The surface covered by this binder is mostly helical, a patch where glutamates and small polar residues lie among a histidine, a proline and a few aliphatic side chains, with a short stretch of loop alongside. It belongs to an HTH HARE-type domain-containing protein from Actinomycetota, and the binder is a nanobody. None of these nanobodies has been made or assayed, so all structures and binding effects are predictions.

Target sequence: MKSLRRPHNELKNAMREHLGSLNGGEASIAEIKESVKPIIGTAPDSSYRSALQDKRYFERVKPGVFRLRE

Starting nanobody: QVQLQESGGGLVQPGGSLRLSCAASGFTFSGTFMNWVRQAPEKGLEWVSAIFSDGKYKYYKDSVKGRFTVSRDNAKNTLYLQMNSLKPEDAAQYYCAKFGIENGKLKLYRGQGTQVTVSS

Structure prediction before any mutation:
């Protein structure tokens, strides 16, 4: 396979990578979008919110603010 | 404390090459998503490239794809940017950068930068 296909769940993986770099810190959805937008391009707000429903990886700290679940 | 120190900038002719380095300390470099950003005079910060903590995925601004290569050596806590086929529009102060939290707020940490100048 010569072409690099985009990784499965690329948006979710970029969000996990970003939040992981915060060493337990938290970020708003807006901050997450700005940090990952250069990487993955434009995506709908609903895509971010859907990815953040994955409680295996994300914890809601307060409305609109998340961190990586331990 | 987060410390980032860029080096390897200089003056080159159009079409030339430079390799930038970024020495990192004060945080777990191997667990950290790293970025290159640049700033030309009287312009805002421009994102250039990013690399995942394990080095598997690399991303580039469209205007530098095929010319720039980001890489990292996690054993040496060092981030690199190989810049080939340099153009006048690439001239800028280049910074390696990471996101972190300071006083409860998201902050972009960067070093002092290294100057890249492209002229004939």
């Amino acid at each position: 396979m010569k072409s690099l296909r985009r990784p499965h769940n690329e948006l979710k993986n970029a969000m996990r990578e970003h939040l992981g770099s915060l060493n337990g810190g938290e970020a708003s959805i807006a901050e997450i979008k700005e940090s990952v937008k250069p990487i993955i391009g434009t995506a709908p707000d609903s895509s971010y919110r859907s990815a953040l429903q994955d409680k295996r990886y994300f914890e809601r700290v307060k409305p609109g603010v998340f961190r990586l679940r331990e | 404390q987060v410390q980032l120190q860029e080096s390897g900038g200089g003056l080159v002719q159009p079409g030339g090459s430079l390799r930038l380095s970024c020495a990192a300390s004060g945080f777990t470099f191997s667990g950290t998503f790293m970025n290159w950003v640049r700033q030309a005079p009287e312009k805002g910060l421009e994102w250039v490239s990013a690399i995942f903590s394990d080095g598997k995925y690399k991303y580039y601004k469209d205007s530098v794809k095929g010319r720039f290569t980001v890489s990292r050596d996690n054993a040496k806590n060092t981030l690199y940017l190989q810049m080939n086929s340099l153009k006048p529009e690439d001239a800028a102060q280049y910074y390696c950068a990471k996101f972190g939290i300071e006083n409860g707020k998201l902050k972009l940490y960067r070093g002092q930068g290294t100057q890249v100048t492209v002229s004939s």

Numbering runs sequentially along each chain and follows no antibody scheme. The nanobody uses all three of its binding loops: Phe33 in CDR1; Ala50, Phe52, Ser53, Tyr57 and Tyr59 in CDR2; and Phe99, Ile101 and Leu106 in CDR3. Its framework adds Trp47, which rests on target Pro38. Each trial is built on, and compared with, the best design so far, called the reference.

Trial 1 makes F52S, removing a CDR2 ring that lies across target Asn13, Ala14 and Glu17. Predicted affinity is about the same, and the starting design remains the reference. The nanobody sits differently, with Ser52 only grazing target Ser35. The new arrangement may compensate for the lost ring, so the tie does not show that the ring is idle.

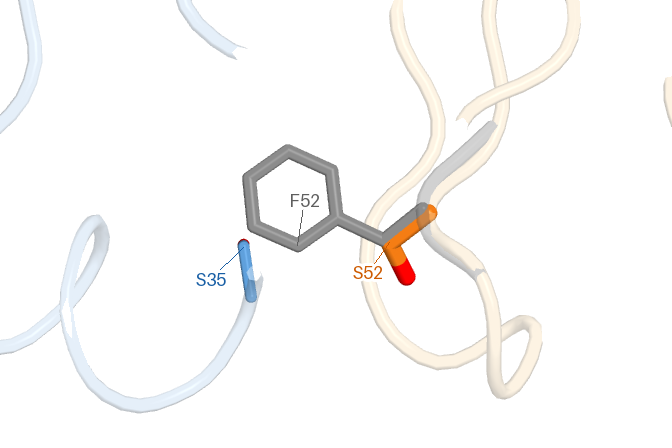
F52S near target Ser35, with the old binder laid onto the new pose; in close-ups the old side chain is gray, the new one orange and target residues blue. Throughout, dashed lines are the polar contacts of just the one model drawn; only those that persist from model to model count as bonds in the text.

Trial 2 tests S53I at the neighboring position, where serine hydrogen-bonds to target Glu17 through both backbone and side chain. The prediction is essentially level, and the mutation is not kept. The binding arrangement changes again, placing Ile53 against target Pro38. Isoleucine has no hydroxyl to offer a carboxylate, and nonpolar contact elsewhere may offset that loss.

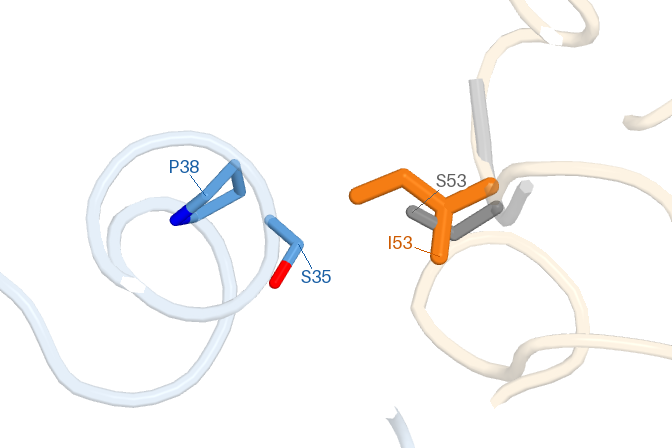
S53I with target Ser35 and Pro38, the old binder superimposed on the new pose.

In trial 3, A50L enlarges a small CDR2 side chain that touches target Ile39. The variant is predicted to bind more weakly and is dropped. It cannot be placed reliably on the target, so its contacts are unknown. A reasonable inference is that the space beside target Ile39 accommodates a methyl group but is too tight for leucine.

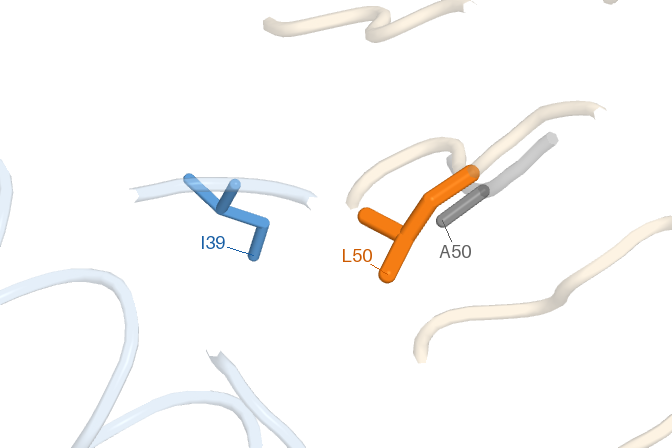
A50L beside target Ile39.

Trial 4, F99Y, adds a hydroxyl to the CDR3 ring that rests against target His18 and Ser35. The modelled interface improves, and this variant becomes the reference. Tyr99 keeps the same partners, with no hydrogen bond evident for its hydroxyl. A ring with a polar tip may suit these polar neighbors better, though its contacts alone do not explain the gain.

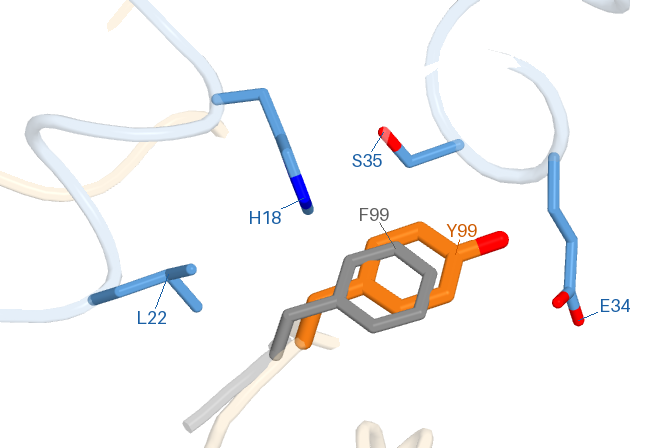
F99Y among target His18, Leu22, Glu34 and Ser35.

Trial 5 combines Y99F+I101F, taking the hydroxyl off the ring beside target His18 and Ser35 and replacing the isoleucine that touches target Leu22. The pair comes out far behind in the prediction and is discarded. No dependable binding arrangement emerges. Undoing the previous gain probably costs something, and a ring at binder position 101 may be too bulky, but the effects are not separated here.

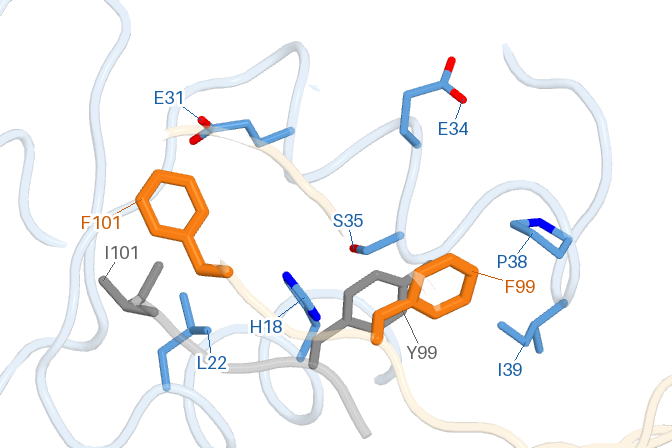
Y99F+I101F with target His18, Leu22, Glu31, Glu34, Ser35, Pro38 and Ile39.

Trial 6 applies F33L+F52S. In the reference, binder Phe33 lies against target Glu17 and Ile39 and makes a backbone hydrogen bond to target Ser21, while binder Phe52 covers target Asn13, Ala14 and Glu17. Predicted affinity is lower, so the reference stands. The variant's placement is uncertain. Removing both rings may leave too little packing around target Glu17, although neither mutation can be blamed individually.

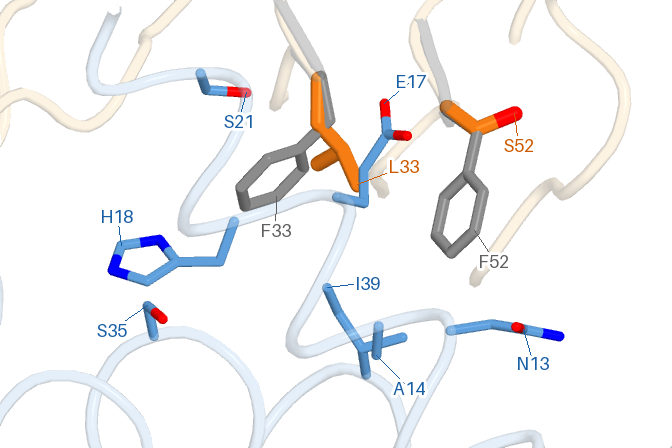
F33L+F52S laid onto the earlier design's pose, with target Asn13, Ala14, Glu17, His18, Ser21, Ser35 and Ile39.

With F33H, trial 7 puts an imidazole in place of the phenyl ring next to target Glu17 and Ile39. The modelled interface deteriorates sharply, and phenylalanine stays. There is no trustworthy pose to inspect. Histidine is aromatic but much more polar, and burying its nitrogens against an isoleucine without hydrogen-bond partners would probably be costly.

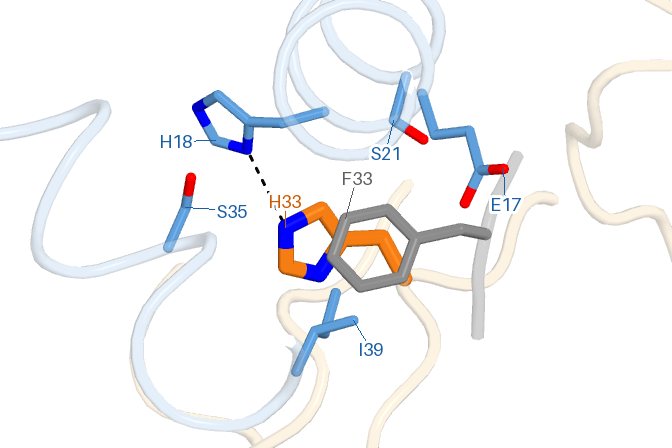
F33H with target Glu17, His18, Ser21, Ser35 and Ile39.

Trial 8 introduces T32R+L106N. Binder Thr32 only brushes target Glu17 and Ser21, whereas binder Leu106 nestles against target His18, Leu22 and Glu31. This variant is predicted to bind far more weakly and is set aside. Its position on the target is unresolved. Asparagine resembles leucine in size but would give up nonpolar contact with target Leu22; the long, charged arginine could also interfere.

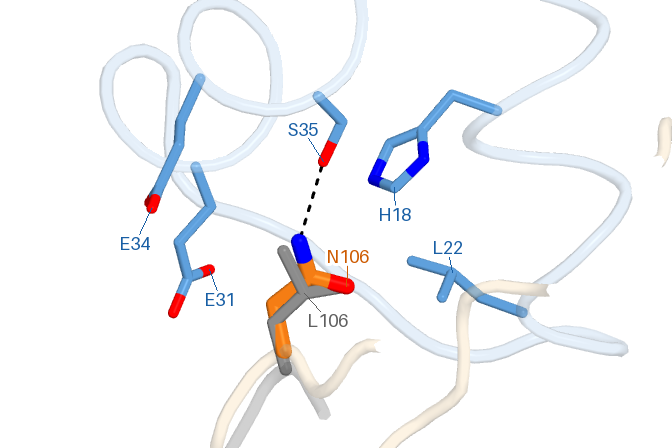
L106N with target His18, Leu22, Glu31, Glu34 and Ser35.

Trial 9, K105Y, changes a CDR3 lysine that has no consistent contact with the target. It comes out behind in the prediction, so lysine is retained. Tyr105 finds no regular partner either, and direct contacts leave the result unexplained. Losing a positive charge near a glutamate-rich surface is one possibility, and an altered loop shape is another.

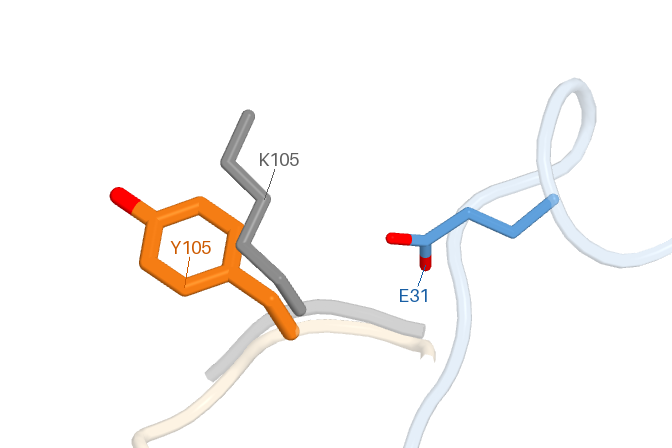
K105Y shown with target Glu31.

In trial 10, Y99L exchanges the ring on target His18 and Ser35 for a branched aliphatic side chain. Predicted affinity is much lower, and the reference is unchanged. The nanobody no longer settles into a credible pose. Hydrophobicity alone appears insufficient here, perhaps because leucine lacks the flat face and reach of a ring.

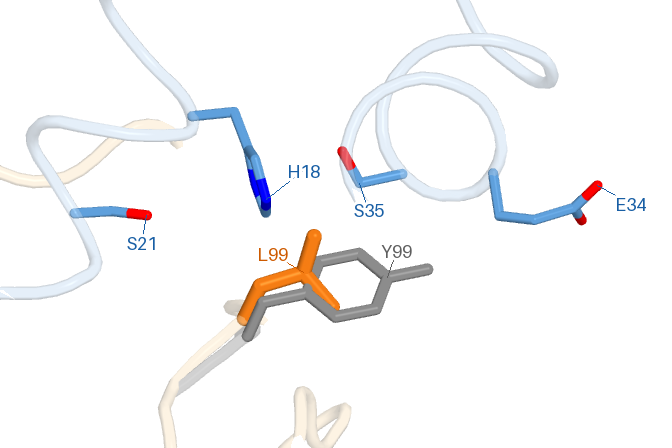
Y99L with target His18, Ser21, Glu34 and Ser35.

Trial 11 makes F52V, shortening the side chain that spans target Asn13, Ala14 and Glu17. The modelled interface deteriorates, and the mutation is rejected. The nanobody shifts until Val52 makes only glancing contact with target Ser35. Hydrogen bonds elsewhere disappear too, between the backbone of binder Phe33 and target Ser21, and between binder Tyr59 and target Glu10. The ring may help hold this reference in register, although the tie for serine in the starting design suggests that the cost depends on the replacement and the background.

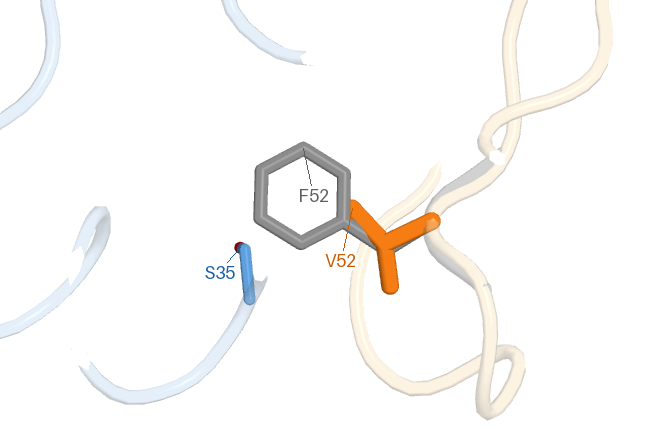
F52V near target Ser35, with the old binder overlaid on the new pose.

Trial 12 tests Y99T, which offers target His18 and Ser35 a small hydroxyl-bearing residue in place of tyrosine. The variant falls far behind in the prediction and is not carried forward. No reliable complex is obtained. Taken with the leucine and phenylalanine results, this suggests that the ring is the main requirement and that a hydroxyl helps when the ring carries it.

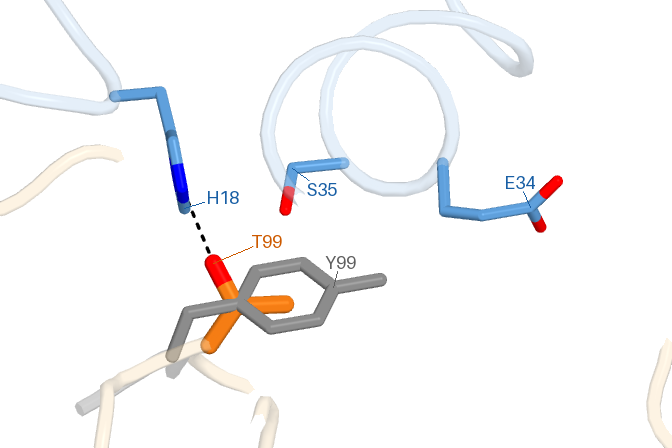
Y99T with target His18, Glu34 and Ser35.

Trial 13 pairs Y59F+I101N. Binder Tyr59 hydrogen-bonds to target Glu10 and leans on target Ile39, and binder Ile101 touches target Leu22. Predicted affinity hardly changes, so the reference stays. Phe59 still meets target Ile39 but lacks the hydrogen bond, while Asn101 trades its predecessor's packing for a hydrogen bond to the backbone of target Glu26. Gains and losses may cancel, or each mutation may matter little.

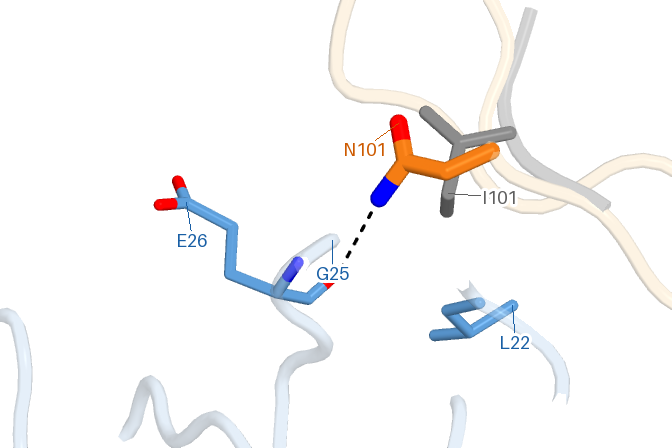
I101N with target Leu22, Gly25 and Glu26.

Trial 14, G31K+G100I, gives side chains to two binder glycines. Gly31 in CDR1 skims target Gly20 and Ser21, and Gly100 in CDR3 lies just within reach of target Leu22. The variant is predicted to bind more tightly, and both mutations join Tyr99 in the reference. The new side chains touch those same partners only lightly. Elsewhere, binder Leu106 gains a backbone hydrogen bond to target Glu31, while binder Tyr59 loses its bond to target Glu10. Replacing glycines may stiffen the loops, and lysine may complement the acidic surface, but neither mutation can be credited alone.

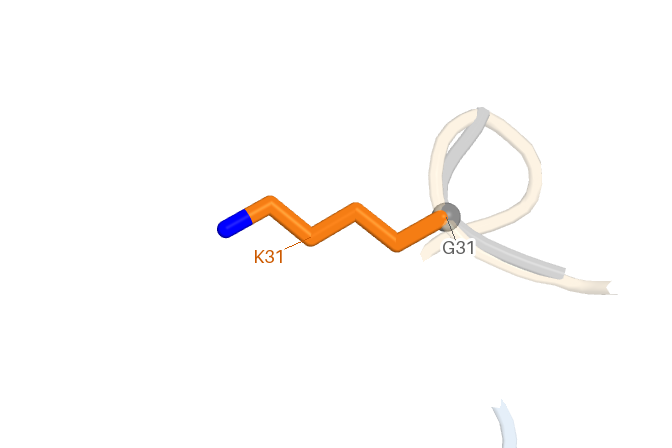
G31K, with no target residue near enough to be drawn.

Trial 15 makes S53N+K98Y. Binder Ser53 holds target Glu17 through backbone and side-chain hydrogen bonds, and binder Lys98 has only marginal contact with target Ser21. The modelled interface deteriorates greatly, and neither mutation is kept. Without a dependable pose, the cause is open. The longer asparagine could spoil the hydrogen-bond geometry, or tyrosine could disturb the base of CDR3 while removing a positive charge.

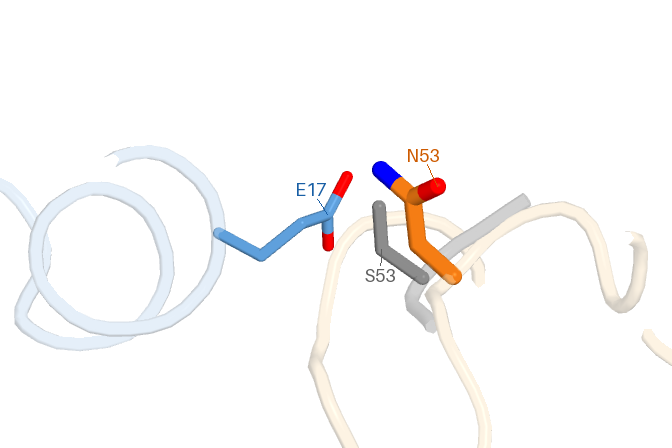
S53N beside target Glu17.

Trial 16 combines F33L+S53P, changing the ring that lies on target Glu17 and Ile39 and the serine bonded to that same glutamate. Predicted affinity is far lower, and the reference holds. The variant has no well-defined placement. Proline has neither a backbone NH nor a hydroxyl to donate to a carboxylate, which makes it a chemical suspect, though this trial alone cannot separate the mutations.

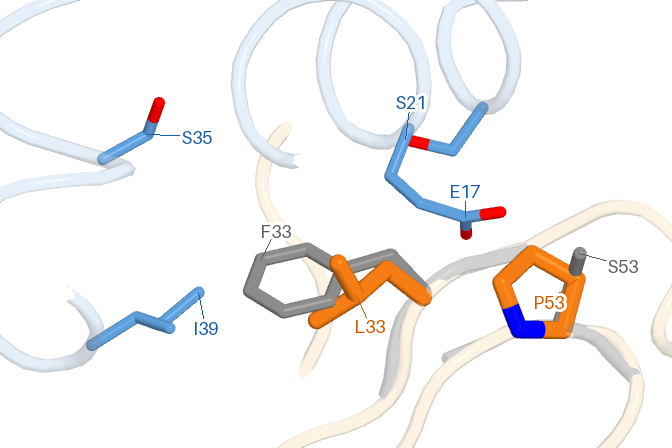
F33L+S53P laid onto the earlier design's pose, with target Glu17, Ser21, Ser35 and Ile39.

Trial 17 applies F33L by itself, again replacing the ring against target Glu17 and Ile39. It comes out ahead in the prediction and becomes the reference. Leu33 fits against target His18 and Ile39 and restores the backbone hydrogen bond to target Ser21, absent from the previous reference. Binder Trp47 now reaches target Ile39 as well. A smaller side chain that remains nonpolar may let the surfaces settle together. The result points to proline as the likely problem in trial 16. It also casts suspicion on F52S in trial 6, less firmly because that background differs.

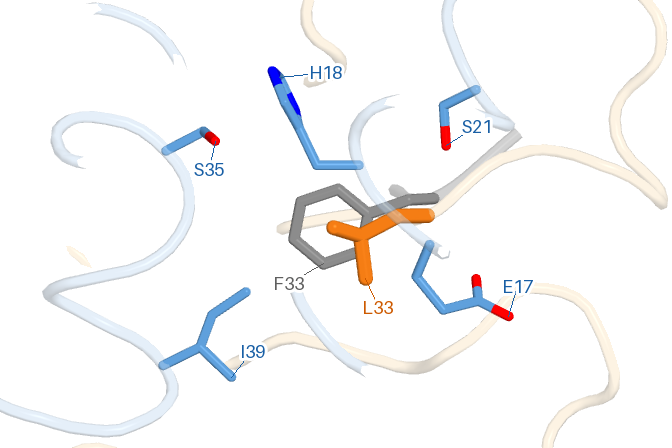
F33L with target Glu17, His18, Ser21, Ser35 and Ile39.

The best design overall is that of trial 17, which carries G31K+F33L+F99Y+G100I. It comes out far ahead of the starting nanobody in the prediction, with moderate confidence in its modelled interface.

Final nanobody: QVQLQESGGGLVQPGGSLRLSCAASGFTFSKTLMNWVRQAPEKGLEWVSAIFSDGKYKYYKDSVKGRFTVSRDNAKNTLYLQMNSLKPEDAAQYYCAKYIIENGKLKLYRGQGTQVTVSS

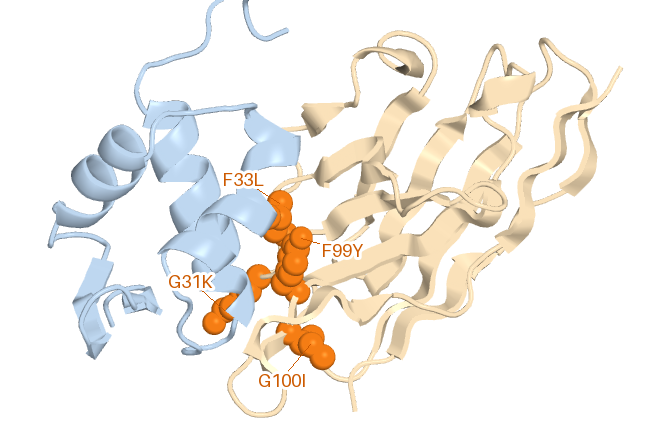
The whole final complex, with the target pale blue, the binder pale orange and side chains that differ from the start as orange spheres.

Against this target, the predictions favor a binder that covers target His18, Leu22 and Ile39 with well-fitted nonpolar or aromatic groups and makes hydrogen bonds to target Glu17, Ser21 and Glu31. Binder position 99 calls for an aromatic ring against target His18 and Ser35, with tyrosine preferred to phenylalanine. Binder position 33 calls for a nonpolar side chain, with leucine the best of those tried. The binder's Trp47, small Ala50 and ring at position 59 complete the packing around target Ile39.

The predictions also favor keeping binder Phe52 along the target helix and binder Ser53 on target Glu17, although substitutions at either position can tie in the starting design by way of a different pose. Binder Leu106 is worth retaining against target Leu22, and binder Lys31 and Ile100 are favored together over glycines, but both lessons rest on paired mutations. Binder positions 59 and 101 allow some latitude, accepting phenylalanine and asparagine together.

The binder changes that the predictions disfavor are leucine or threonine at 99, histidine at 33, leucine at 50, valine at 52 and tyrosine at 105, and probably proline at 53. The pairs T32R+L106N, S53N+K98Y, Y99F+I101F and F33L+F52S are disfavored too, though F33L shows that one member of a losing pair can still raise predicted affinity on its own.